# Mutating a minibinder against ribonuclease VapC

This site on ribonuclease VapC, from Pseudomonadota, mixes nonpolar side chains with acidic ones and glycine-rich loops. A binder must cover the greasy patches without stranding charges or backbone groups away from water.

Target sequence: MILVDTSVWINHMRASLPALNAQLEARNVLCHEMVIGELACGNLAARDTALRDLIALPVAATVRPKDLLQLIEGRRLMGRGIRYVDANLLGSTLAREGTTLWTHDKRLQDIAIELGIAHLEGEGV

Starting binder, 78 residues: MFERKLRELYRAALRAVRRAGVSERKFRAYFRRNERVLERMIRALYKKAKGDPRRFEELFESYVRGRIRYIIAVVRRQ

Computed backbone of the complex, before any changes:
């Protein structure tokens, strides 16, 4: 399954992403509770519909703070220019087998590639 | 050089597939379908290492560990 970050959702809401629509139709998309929260703090067009659709997606479990601190230390994520939410997304992706992270944030994408968990465009199953 | 690294990934993944009791035939089909994408990622790791061979090995080993877990999970579901 594909865990989709805030940056990809924002871009999709601005201009529908055919690749994301295809994954949604295939029921291959996970959402993250923190991503829903970040989107809800913004200005959502058709807010009730958008939030309903996001909440209806399968949700990846968040990483507890103690476990996230261990991940940051063990994988040397400090000083990479990512936010706490980004680190949590990496942790949630790592904790769930068969899951990749889809992001348009360059720094987060670099880390996800290094960890082998980045969503790869063109990858077939 | 990238062909060698791709073969290293293949061999490591095949060993993990065997230990996990996952179909070798389905794994080989997955790897063949995705060979170009996997090579592209190995090339990206080389570029990120900026000519440091130790850094490239560290990035490659980290990538292999994560990608093998993903490959096993995906192939098992087929």
């Amino acid at each position: 399954m594909i865990l989709v970050d805030t940056s990809v959702w924002i871009n999709h809401m601005r201009a529908s992403l055919p690749a994301l629509n295809a994954q949604l139709e295939a029921r291959n998309v996970l959402c993250h509770e923190m991503v829903i929260g970040e989107l809800a703090c913004g200005n959502l067009a058709a807010r009730d519909t958008a939030l309903r659709d996001l909440i209806a997606l399968p949700v990846a479990a968040t990483v507890r703070p103690k476990d996230l601190l261990q991940l940051i230390e063990g994988r040397r994520l400090m000083g990479r220019g990512i936010r706490y939410v980004d680190a949590n997304l990496l942790g949630s992706t790592l904790a769930r087998e068969g899951t990749t992270l889809w992001t348009h944030d360059k720094r987060l994408q670099d880390i996800a590639i290094e960890l082998g968990i980045a969503h790869l465009e063109g990858e077939g199953v | 050089m990238f062909e060698r690294k791709l073969r290293e990934l293949y061999r490591a993944a095949l060993r993990a597939v065997r230990r996990a009791g996952v179909s070798e035939r389905k794994f080989r089909a997955y790897f063949r379908r995705n060979e170009r994408v996997l090579e592209r990622m190995i090339r990206a790791l080389y570029k990120k290492a900026k000519g440091d061979p130790r850094r490239f090995e560290e990035l490659f080993e980290s990538y292999v560990r994560g990608r093998i877990r993903y490959i096993i999970a995906v192939v098992r579901r087929q």

All structures and outcomes here are model predictions, not experimental results. Each mutant is made from and compared with the parent sequence, meaning the best design so far.

## M41→K / Y63→W

Binder M41, on helix 2, rests against target I113 and L120. Y63, on helix 3, touches target G116 and shares a backbone hydrogen bond with E114. The mutant comes out far behind in the prediction, with no reliable placement. Burying a charge may be costly, as may tryptophan's bulk.

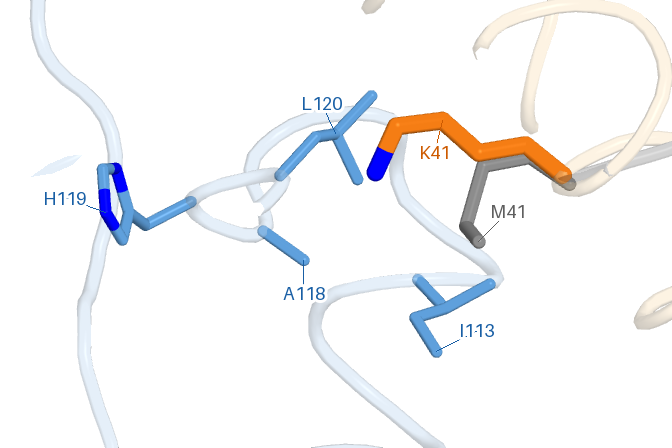
M41→K overlaid on the parent pose, with the old side chain gray, the new orange, and target I113, A118 and L120 blue. Only one of the repeated predictions is pictured each time, with dashes for its possible hydrogen bonds; the text follows the consensus of the predictions, so the two can differ.

## N34→F / M41→W

On helix 2, N34 contacts target E123 and hydrogen-bonds to the G124 backbone, while M41 covers target I113 and L120. This is a much poorer predicted binder, and its pose is uncertain. Either ring could crowd the interface.

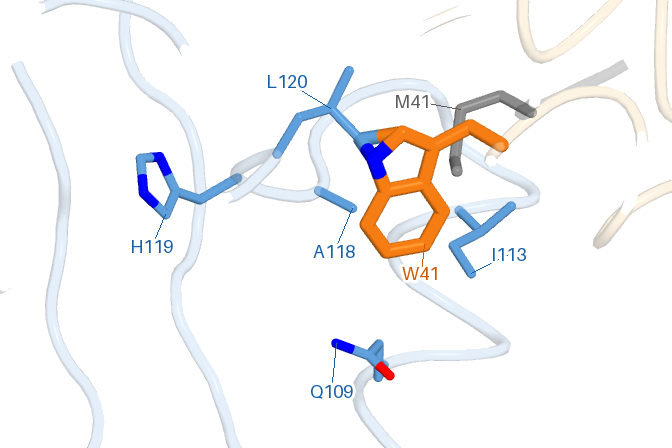
M41→W beside target I113, A118 and L120.

## N34→R / R55→L

N34 lies against target E123 and G124, whereas R55, on helix 3, only grazes target E114. The prediction puts the pair far behind. Without a dependable pose, contacts cannot explain why.

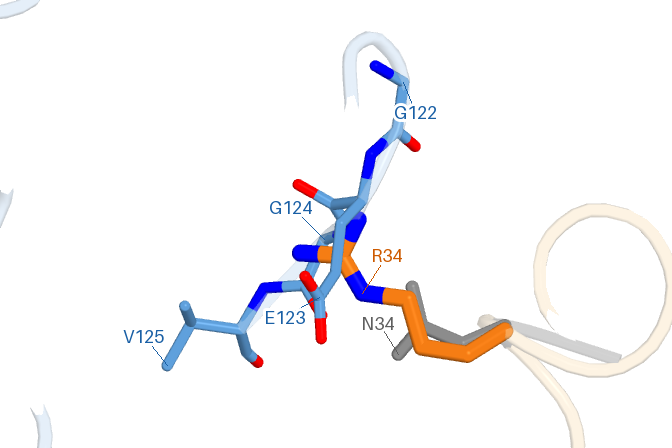
N34→R overlaid on the parent pose near target E123 and G124.

## A73→W / R77→K

Late in helix 3, A73 sits against target E97, and R77 brushes target M1, E97 and G98. The mutant is a poorer predicted binder with no settled placement. Tryptophan may not fit where alanine does.

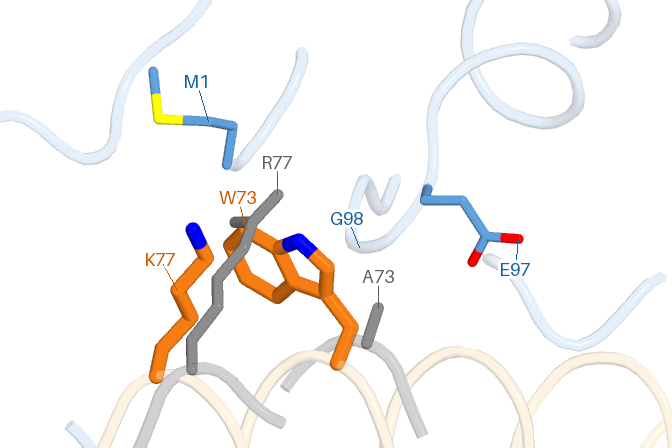
A73→W / R77→K with target M1, E97 and G98.

## L59→G / R76→F

In helix 3, L59 leans on target E114 and R76 skims target E97. This pair comes out behind in the prediction, its pose unresolved. Glycine removes a packing side chain and could loosen the helix, though its effect is not isolated.

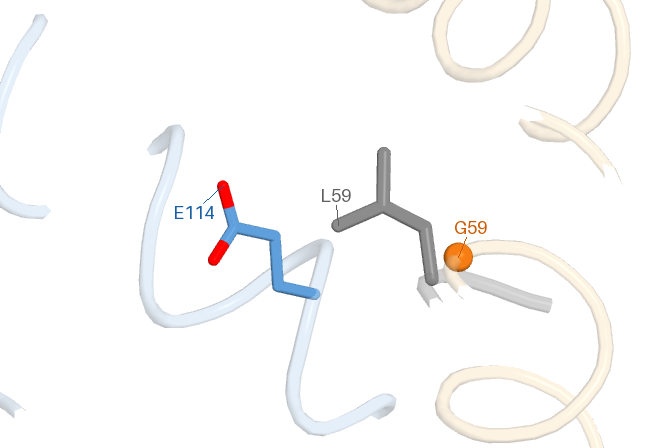
L59→G next to target E114.

## S62→T

S62, on helix 3, hydrogen-bonds to the backbone of target E114. The mutant comes out far ahead in the prediction and becomes the parent sequence.

T62 loses that bond and only lightly touches target R75 and E114. Elsewhere, binder L45 and Y63 gain contact with target I113, and binder R40 with target L120, while some contacts go, including the salt bridge from binder K48 to target D110. The added methyl may settle the helices into better nonpolar packing.

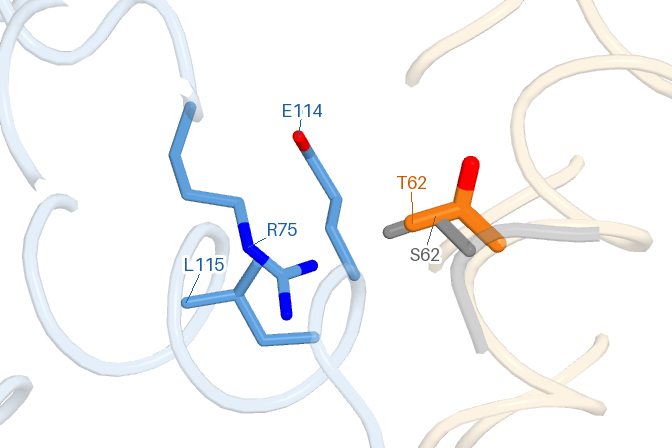
S62→T among target R75, E114 and L115.

## G66→Q / A73→L

On helix 3, G66 scarcely reaches target L115 and G116, and A73 meets target E97. Enlarging both gives a poorer predicted binder. Q66 now contacts target G116 and I117, and L73 target G98, but binder L45 and Y63 leave target I113. The larger side chains may lever the binder off that patch.

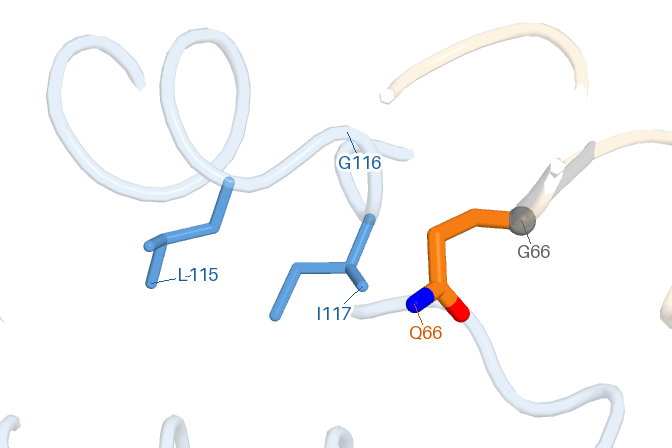
G66→Q near target G116 and I117, with the parent overlaid on the new pose.

## R69→L / Q78→S

R69, on helix 3, makes glancing contact with target L94, as terminal Q78 does with target V125. In the prediction this mutant falls far behind. It docks differently, with L69 grazing target R75 and S78 lacking a steady partner. Such faint original contacts do not explain the loss.

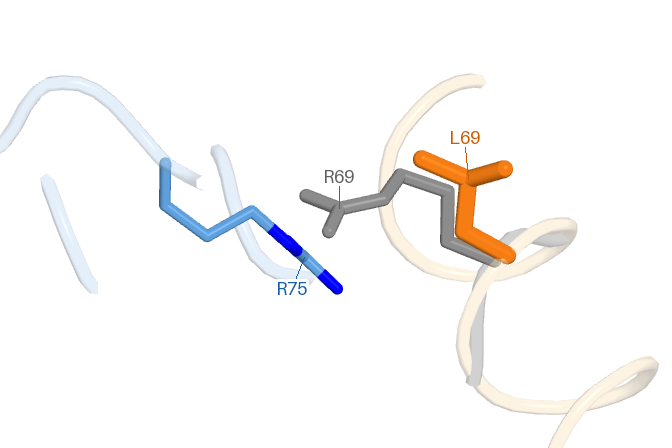
R69→L near target R75, with the parent overlaid on the new pose.

## R67→L

From helix 3, R67 lies on target G116, hydrogen-bonds to the A118 backbone and forms a salt bridge with E123. Leucine makes a much poorer predicted binder. The pose changes, and L67 merely brushes target L115 and G116. Arginine's reach, charge and hydrogen-bond donors probably anchor this helix.

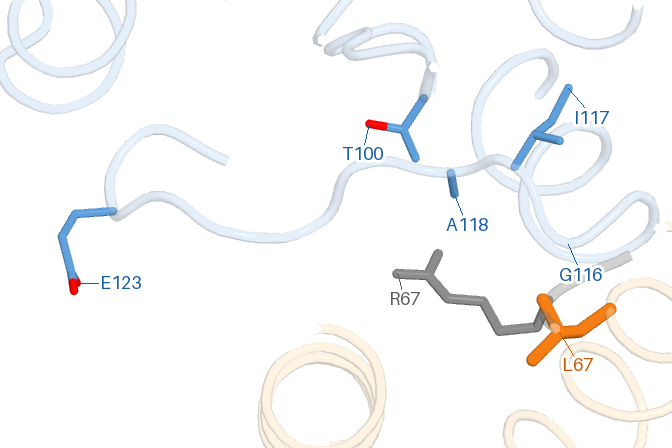
R67→L with target G116, A118 and E123.

## K48→Y

K48, on helix 2, sits near another positive charge, target R80. The mutant lands far behind in the prediction. In an altered pose, Y48 hydrogen-bonds to target Q109 and contacts I113 and L120. The ring may compete for the patch that other binder residues cover.

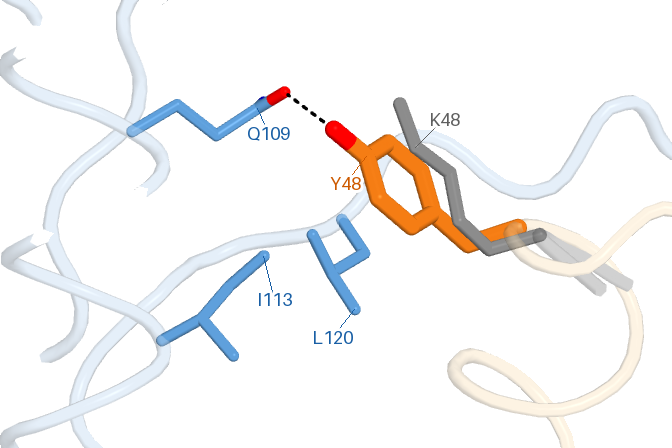
K48→Y near target Q109, I113 and L120, with the parent overlaid on the new pose.

## G66→Y / Y70→R

G66 passes close to target L115 and G116, and Y70, a turn further along helix 3, covers target G98, T99 and T100. The result is a far poorer predicted binder that cannot be placed reliably. Crowding at 66 or losing the ring at 70 could each be responsible.

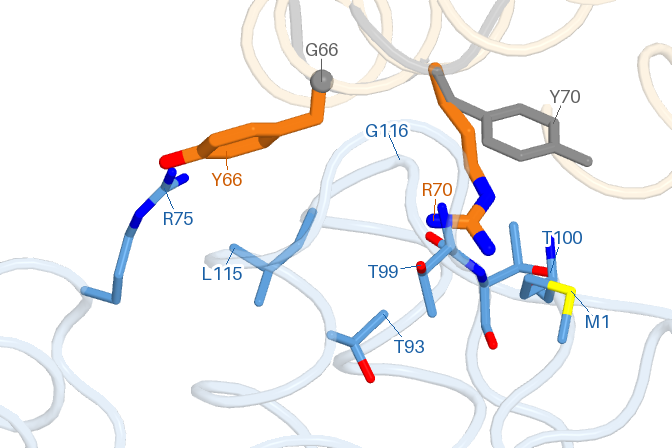
G66→Y / Y70→R overlaid on the parent pose near target T99, T100, L115 and G116.

## K48→H

The lysine near target R80 now becomes a shorter, mostly neutral residue. The mutant comes out behind in the prediction. H48 contacts target D110, I113 and E114, hydrogen-bonding to the last, but binder L45 and Y63 lose target I113. The local gains apparently do not repay that lost packing.

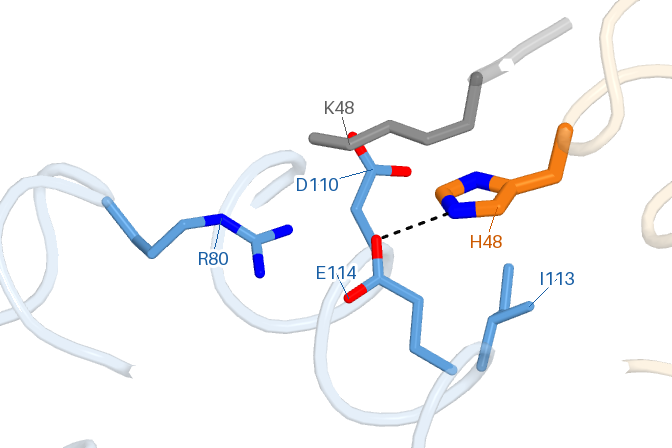
K48→H among target R80, D110, I113 and E114.

## R40→N / K48→D

On helix 2, R40 lies along target L120 and hydrogen-bonds to the E121 backbone, while K48 neighbors target R80. The prediction leaves this mutant far behind, without a trustworthy pose. Asparagine may be too short, and target D110 and E114 may repel aspartate.

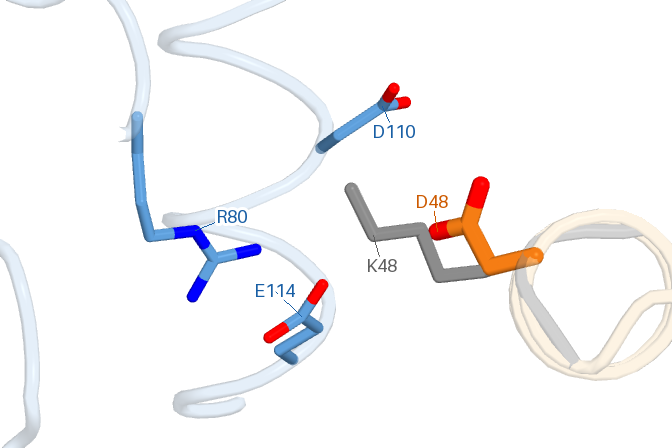
K48→D overlaid on the parent pose near target R80, D110 and E114.

## K48→R / T62→L

K48 is close to target R80, and T62 skims target R75 and E114. The mutant comes out about level in the prediction, so the parent sequence stays. R48 remains near target R80 but adds a salt bridge to E114, against which binder L62 also rests. Both mutations may be tolerated, or their effects may cancel.

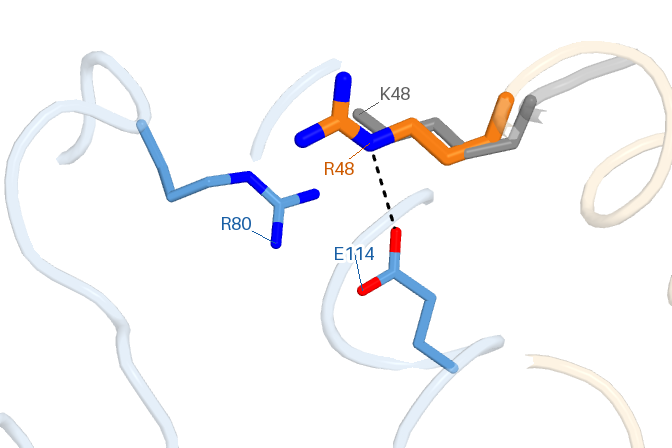
K48→R with target R80 and E114.

## Y30→H / Y63→F

Y30, on helix 2, hydrogen-bonds to target E123. Y63 contacts target I113 and G116 and bonds backbone to backbone with E114. This is a better predicted binder, and both mutations join the parent sequence.

H30 only grazes target G124 and V125. F63 keeps target I113 and the backbone bond, and binder R69 gains a hydrogen bond to the backbone of target L94. Shedding a hydroxyl may suit the nonpolar patch, but neither mutation can be credited alone.

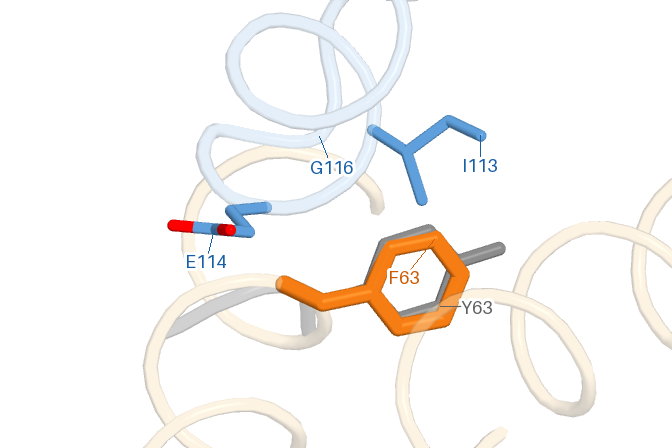
Y63→F beside target I113, E114 and G116.

## L45→D / Y70→L

L45, on helix 2, presses against target I113 and E114, while Y70 spans target G98 to T100. The pair comes out far behind in the prediction, with no clear pose. Aspartate probably suits neither a greasy nor an acidic neighbor, and leucine lacks tyrosine's flat face.

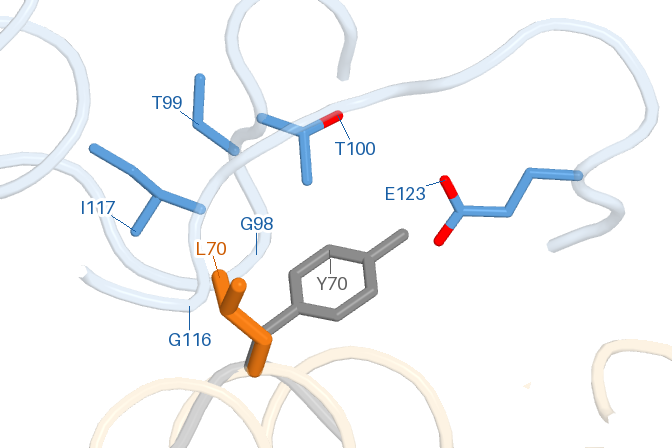
Y70→L overlaid on the parent pose near target G98, T99 and T100.

## Y70→W

Here only the ring covering target G98, T99 and T100 changes. Tryptophan gives a poorer predicted binder. W70 keeps those contacts, reaches target E123 and hydrogen-bonds to the G98 backbone, but binder R69 loses its bond to target L94. The larger ring may nudge its neighbor out of position.

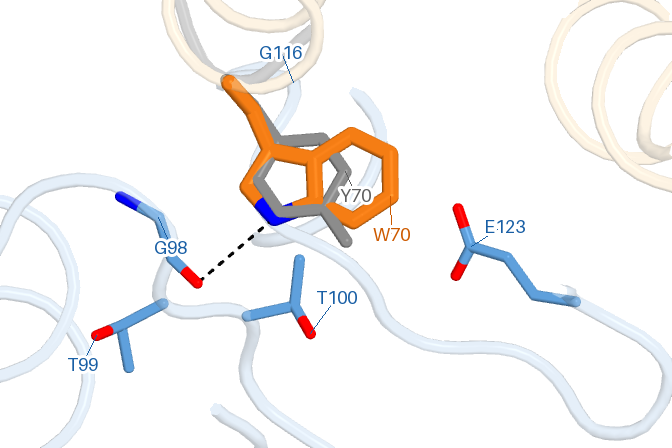
Y70→W with target G98, T99, T100 and E123.

## What this target wants from a binder

The best design carries Y30→H / S62→T / Y63→F and is a far better predicted binder than the start, with a confidently modelled interface.

Final sequence: MFERKLRELYRAALRAVRRAGVSERKFRAHFRRNERVLERMIRALYKKAKGDPRRFEELFETFVRGRIRYIIAVVRRQ

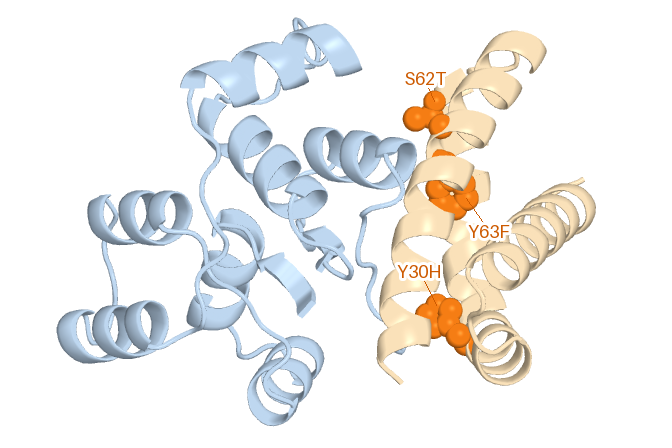
The final complex, with the target pale blue, the binder pale orange, and binder H30, T62 and F63 as orange spheres.

The predictions favor nonpolar side chains at binder positions 37, 41, 45 and 63, together covering target I113 and L120, with binder L59 against target E114. They strongly prefer threonine to serine at 62, and favor H30 and F63 as a pair.

Around this core, binder R33, N34, R40, R69 and R77 hydrogen-bond to target backbone. Single mutations support arginine at 67, paired with target E123, and tyrosine over tryptophan at 70. Position 48 fares best with a long, positive side chain, despite nearby target R80.

Mutants with charge at 41 or 45, or bulk at 66 or 73, are disfavored, although each also carries a second mutation. Above all, the predictions favor preserving the existing packing over adding contacts that displace it.